# Nanobody design against a *Luteibacter yeojuensis* antitoxin

The target is the antitoxin Xre/MbcA/ParS-like toxin-binding domain-containing protein of *Luteibacter yeojuensis*.

Target sequence: MDMLAVLDQASRIDPDRGRVYRWYADDPIAGLGDRTAADLVRAGETSRLLALLREIEAAERSARHVRGK

Starting nanobody, the first template (numbered sequentially): QVQLQESGGGLVQAGGSLRLSCAASGSIAYFGVMGWYRQAPGKEREFVAGISRNGDTDYADSVKGRFTISRDNAKNTVYLQMNSLKPEDTAVYYCAVGNIFYHDPGEFDEDDFAYWGQGTQVTVSS

The two are predicted to dock like this:
Amino acid sequence: MDMLAVLDQASRIDPDRGRVYRWYADDPIAGLGDRTAADLVRAGETSRLLALLREIEAAERSARHVRGK
Amino acid sequence: QVQLQESGGGLVQAGGSLRLSCAASGSIAYFGVMGWYRQAPGKEREFVAGISRNGDTDYADSVKGRFTISRDNAKNTVYLQMNSLKPEDTAVYYCAVGNIFYHDPGEFDEDDFAYWGQGTQVTVSS
């Protein structure tokens, strides 16, 4: 359930399922103690991770809107 | 909000060198690939160089051996060292950054980048 919520939110930013899943499983997140998304979910920090992803989505949407895309 | 600040452009003689810098700042600074595109008058914007978070690089064939991309993750800054400059390198150079999911420096469409700088002019005179 928590993993699926994170993957769903990430997919709104980047629709490439392979990139998103690899990021979830393998990529350290620099601002969050170099833990992966999977690590954060296991540590009970899913809400913190979802908040970050929503912030990224909003920033990307705003940036793309200014460029007309 | 994410902001990209480019610097280092200018006028230079053929055979000369310039170093471009692009600092990324704002509330979200988790970027995957950082890179450079350029656009000459009347031409399409083209990929120049890209660098992943772990330091893997890719270059357009036209700049290989002359340009070097690097990044400083602590400063969220990407650099483009441009050596042996030619008049055909004349263009506006744009810094671009990909979201945190991007890993391969040369394998994505420029339309996938949400964050772009305003561009810096590089002019190479003969």

All structures and binding outcomes here are computed by a model, not measured.

## Mutant 1

Does F101W, with Y115K, change the binder's hold?

Prediction: Yes, it loosens. In the template's CDR3, F101 nestles against target A10, I13, D14 and W23, and Y115 against A59, E60 and A63. The mutant finds no reliable pose, and either replacement could be responsible.

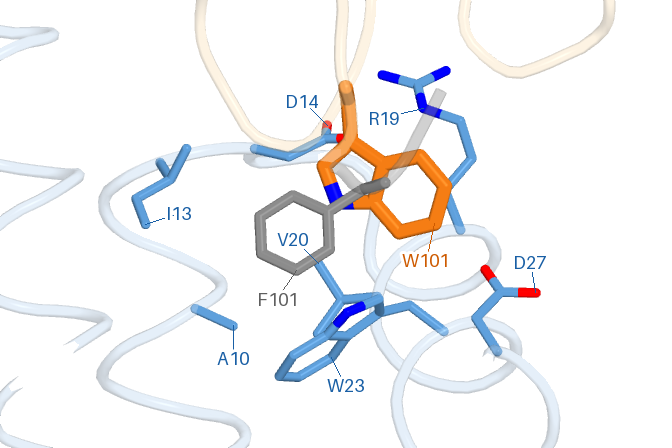
F101→W near target I13 and W23, with the old side chain gray, the new orange and target residues blue. Dashes in these pictures mark polar contacts in a single prediction; the text follows the consensus of the predictions, so the two can differ.

## Mutant 2

What would you expect from D111→Y + F113→W?

Prediction: Likely weaker binding. Binder D111 forms a salt bridge with target K69 and a backbone hydrogen bond to R64, while F113 only grazes R64 and R67. No convincing pose emerges; the lost charge or added bulk may be the cause.

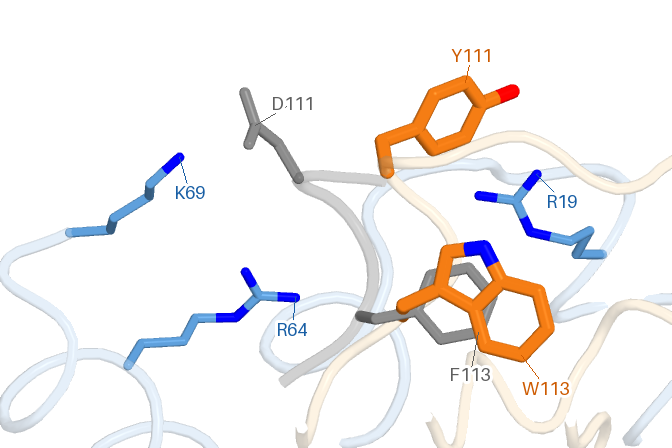
D111→Y + F113→W, overlaid on the template's pose, with target R19, R64 and K69.

## Mutant 3

Is Y102→R worth making?

Prediction: Not for binding, which stays level. Like tyrosine, the arginine lies against target R19. It adds a salt bridge to D14, perhaps offset by repulsion from R19 and the binder's lost contacts with I13 and R64.

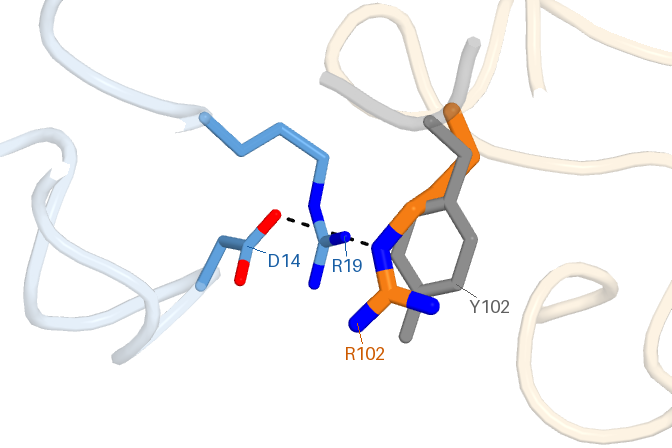
Y102→R with target D14 and R19.

## Mutant 4

Does swapping in H103→S alter the grip?

Prediction: Not really. Histidine rests on target R22 and D27 and hydrogen-bonds to D27. Serine bonds to R22 instead, apparently an even trade, although binder D112 and A114 lose touch with target R64.

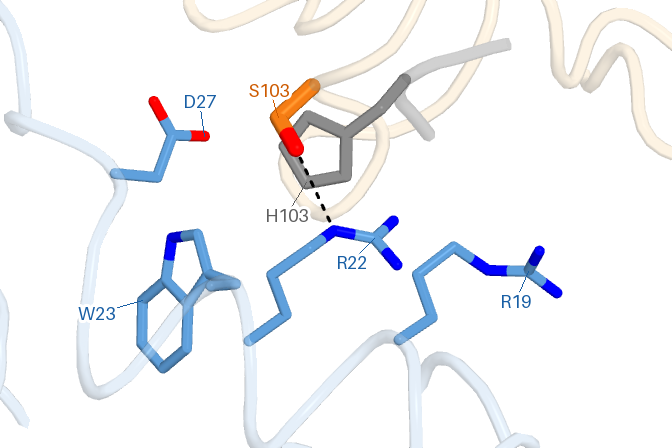
H103→S with target R22, W23 and D27.

## Mutant 5

What should we expect from F101→Y?

Prediction: Probably weaker binding. One added hydroxyl leaves the binder without a dependable pose. The largely nonpolar patch around target A10, I13 and W23 may have no room or bonding partner for it.

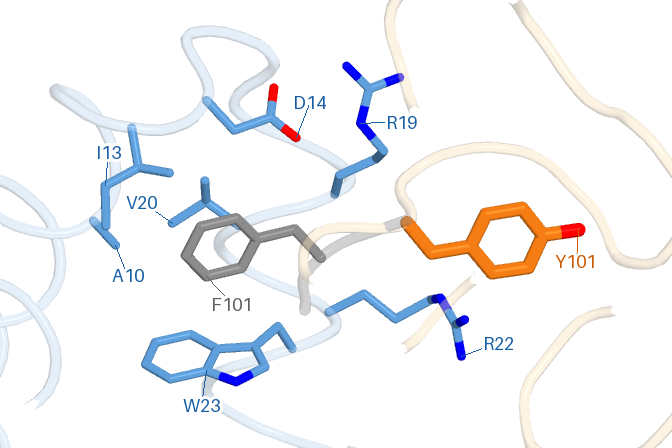
F101→Y, overlaid on the template's pose, near target A10, I13 and W23.

## Mutant 6

Would Y115→D pay off?

Prediction: No real change in binding. The ring's packing against target A59, E60 and A63 dwindles to a brush with A63. The pose shifts and binder N99 gains a hydrogen bond to target D14, which may compensate.

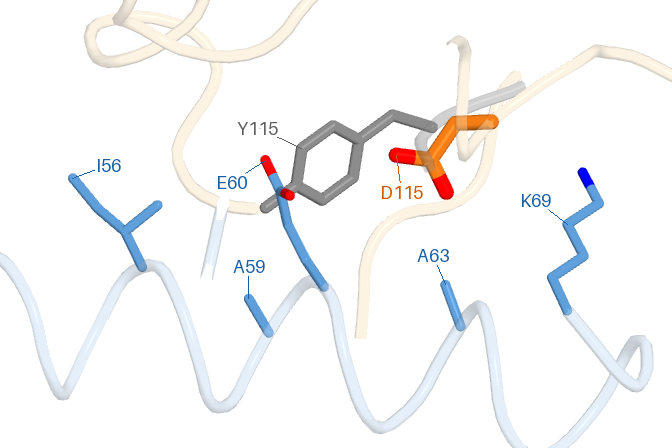
Y115→D with target A59, E60 and A63.

## Mutant 7

With F101→P + D111→Y, does the binder hold on differently?

Prediction: Yes, less well. The ring against target W23 and the charge that pairs with K69 both disappear, and no reliable pose remains. Proline may also distort CDR3, but these effects cannot be separated.

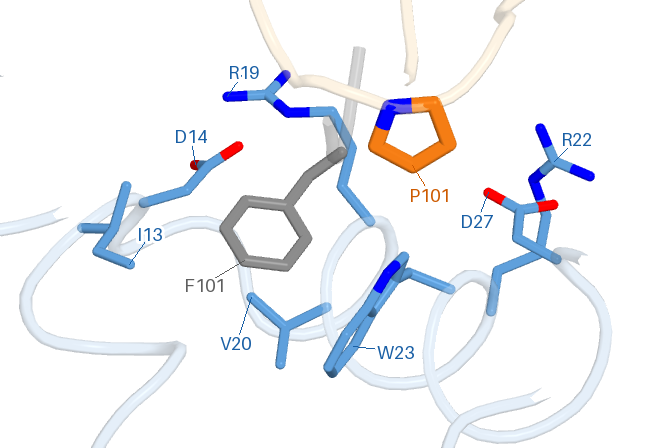
F101→P, overlaid on the template's pose, near target I13 and W23.

## Mutant 8

What would Y30→V + F101→L do?

Prediction: Likely weaken binding. Y30, in CDR1, leans on target L52, and F101 on I13 and W23. Smaller aliphatic side chains may fill these sites poorly, but with no settled pose, neither replacement can be singled out.

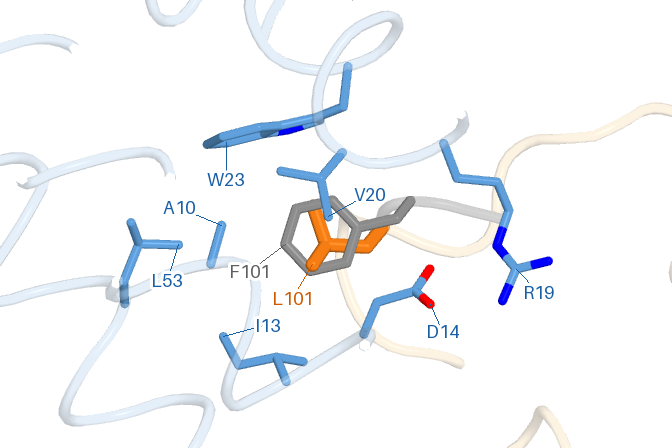
F101→L near target I13, W23 and L53.

## Mutant 9

Is Y102→R + H103→S worth trying?

Prediction: Yes, a large gain in binding. R102 again forms a salt bridge with target D14, while S103 now hydrogen-bonds to both R22 and D27. Binder F101 adds a backbone bond to R22, and Y30 reaches target I29.

Each replacement was neutral alone, so they seem to cooperate, perhaps by reseating the loop. This mutant becomes the template.

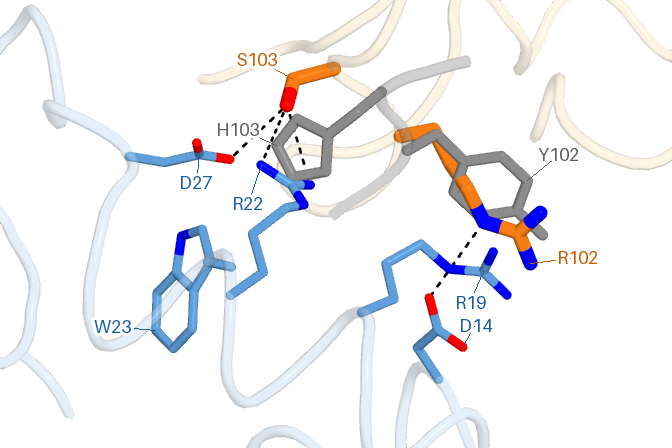
Y102→R + H103→S with target D14, R19, R22 and D27.

## Mutant 10

Does Y30→N + F113→L change the hold?

Prediction: Hardly. N30 exchanges packing on target I29 and L52 for a hydrogen bond to the A30 backbone. L113 makes a backbone bond to R67, which phenylalanine only skims, and binder E107 meets target R19. Gains and losses seem to balance.

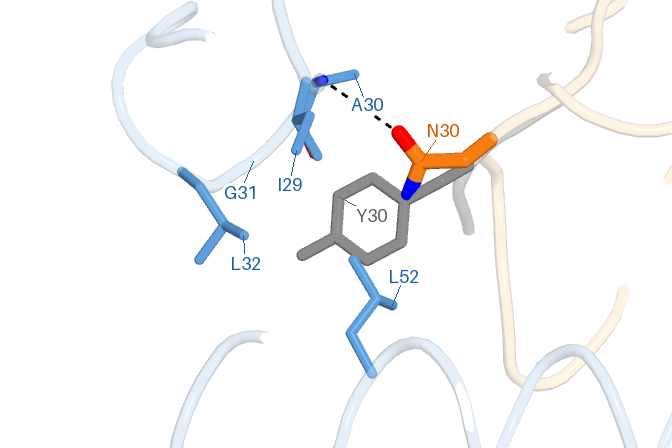
Y30→N with target I29, A30 and L52.

## Mutant 11

What do you expect from Y30→F?

Prediction: Probably weaker binding. Without its hydroxyl, the ring moves from target I29 and L52 to I56. A polar group may help position this residue, which would also fit asparagine being tolerated in mutant 10.

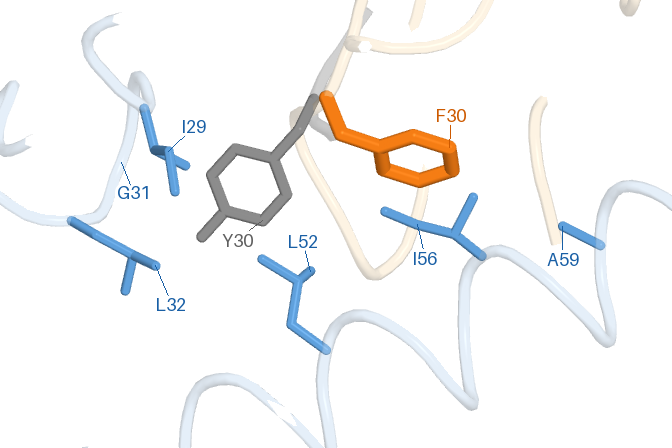
Y30→F with target I29, L52 and I56.

## Mutant 12

Is there anything to gain from I28→G?

Prediction: Yes, stronger binding. Isoleucine in CDR1 presses on target E55, I56 and A59; glycine scarcely reaches them, yet binder Y30 gains contact with I56. Glycine may give the loop room or flexibility to settle. This mutant becomes the template.

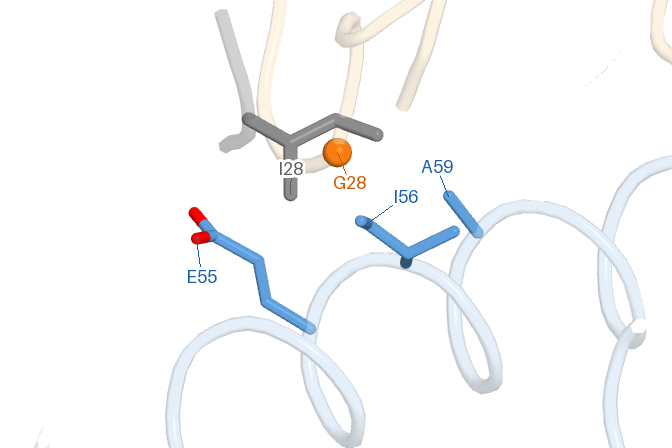
I28→G with target E55, I56 and A59.

## Mutant 13

If we swap in R53→T, does the grip change?

Prediction: Yes, it weakens. R53, in CDR2, lightly touches target P28 and A30, and threonine brushes only P28. Binder S103 also loses its bond to target R22, so the arginine may support CDR3 indirectly.

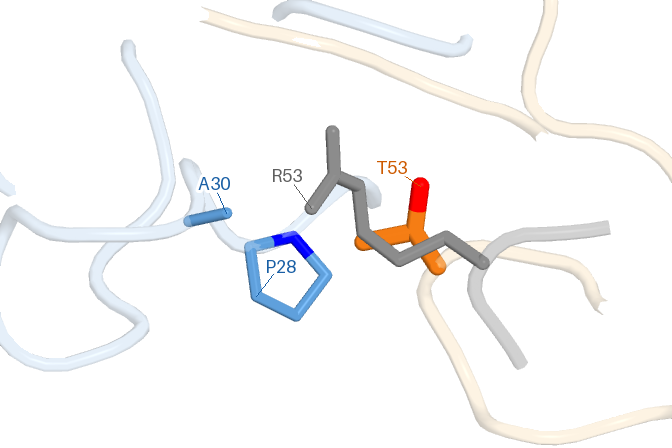
R53→T with target P28 and A30.

## Mutant 14

What would you expect of G28→A?

Prediction: Likely weaker binding. Position 28 leaves target E55, I56 and A59 and just grazes A30. Binder A29 gains packing on target L52, and Y30 on E55 and A59. Even a methyl group seems to rearrange CDR1, and the new contacts do not make up for it.

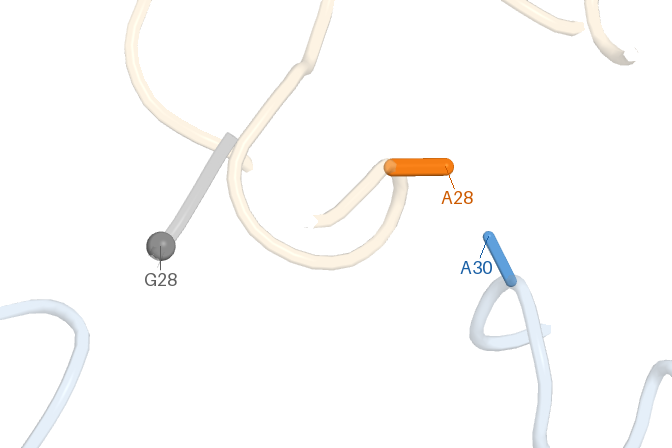
G28→A near target A30, with the template overlaid on the mutant's pose.

## Mutant 15

Is S52→N worthwhile?

Prediction: Probably not; binding falls. Neither side chain at this CDR2 position touches the target consistently, so the contacts do not explain the loss.

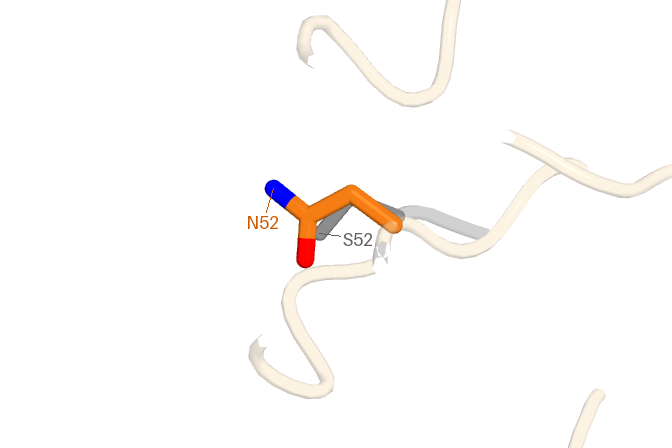
S52→N, with no target residue close enough to draw.

## Mutant 16

Does G28→K make the binder hold differently?

Prediction: Yes, far more weakly. Lysine makes no lasting contact, even with acidic target E55, which glycine skims. Binder A114 gains packing on target E60, but S103 loses its bond to R22. Again, a side chain here appears to hinder the fit.

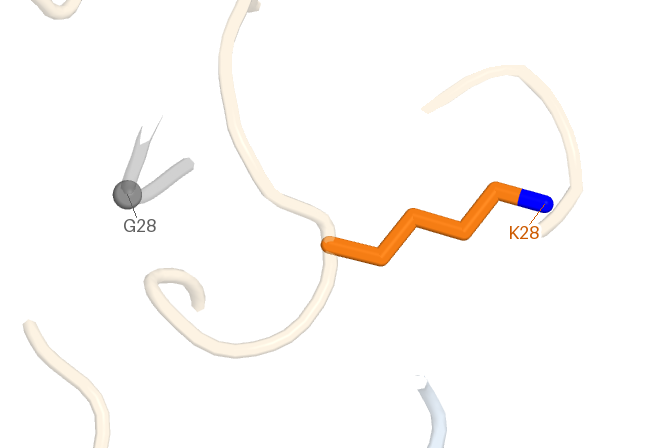
G28→K, with the template overlaid on the mutant's pose and no target residue close enough to draw.

## Mutant 17

What should N99→D do?

Prediction: Probably weaken binding greatly. In the template's CDR3, N99 lies against target D14 and hydrogen-bonds to it. Aspartate loses that bond and puts a negative charge near both D14 and E60, where repulsion is the likely problem.

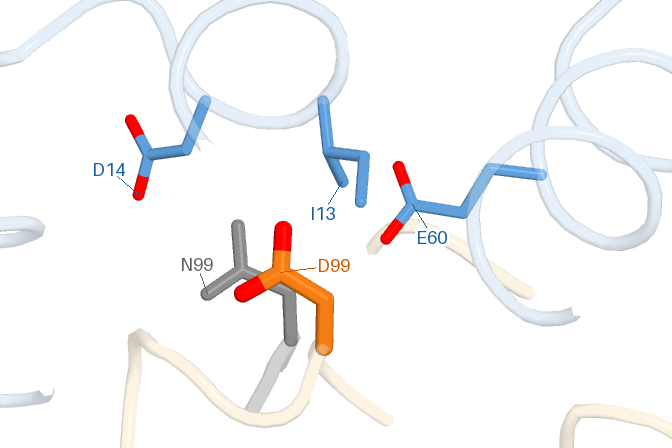
N99→D with target I13, D14 and E60.

## What this target wants

The best design is mutant 12, carrying I28→G + Y102→R + H103→S. It is predicted to bind far better than the starting nanobody, with moderate confidence in the modelled interface.

Final sequence: QVQLQESGGGLVQAGGSLRLSCAASGSGAYFGVMGWYRQAPGKEREFVAGISRNGDTDYADSVKGRFTISRDNAKNTVYLQMNSLKPEDTAVYYCAVGNIFRSDPGEFDEDDFAYWGQGTQVTVSS

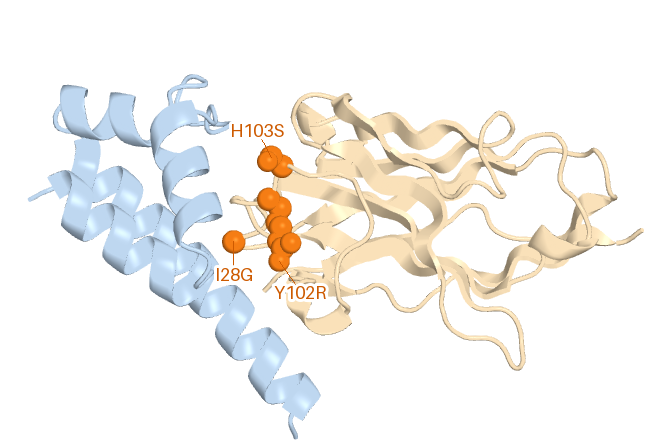
The final complex, target pale blue and binder pale orange, with side chains that differ from the start as orange spheres.

The predictions favor an interface centered on CDR3. Phenylalanine at 101 sits among target A10, I13, D14, R19, V20, W23 and L53, and every mutant replacing it fares worse, though only tyrosine is tested alone. Around it, they favor neutral asparagine at 99 bonding to target D14, and arginine at 102 paired with serine at 103, lying against R19 and bonding to R22 respectively.

In CDR1, they favor glycine at 28 and tyrosine at 30, which shares target I56 with binder I100 and also covers L52. Binder Y115 contacts target A59, E60 and A63, though aspartate is tolerated there in the starting design.

The predictions argue against a negative charge at 99, a hydroxyl on the ring at 101, a side chain at 28 and phenylalanine at 30. They also favor keeping binder S52 and R53, despite how little these touch the target.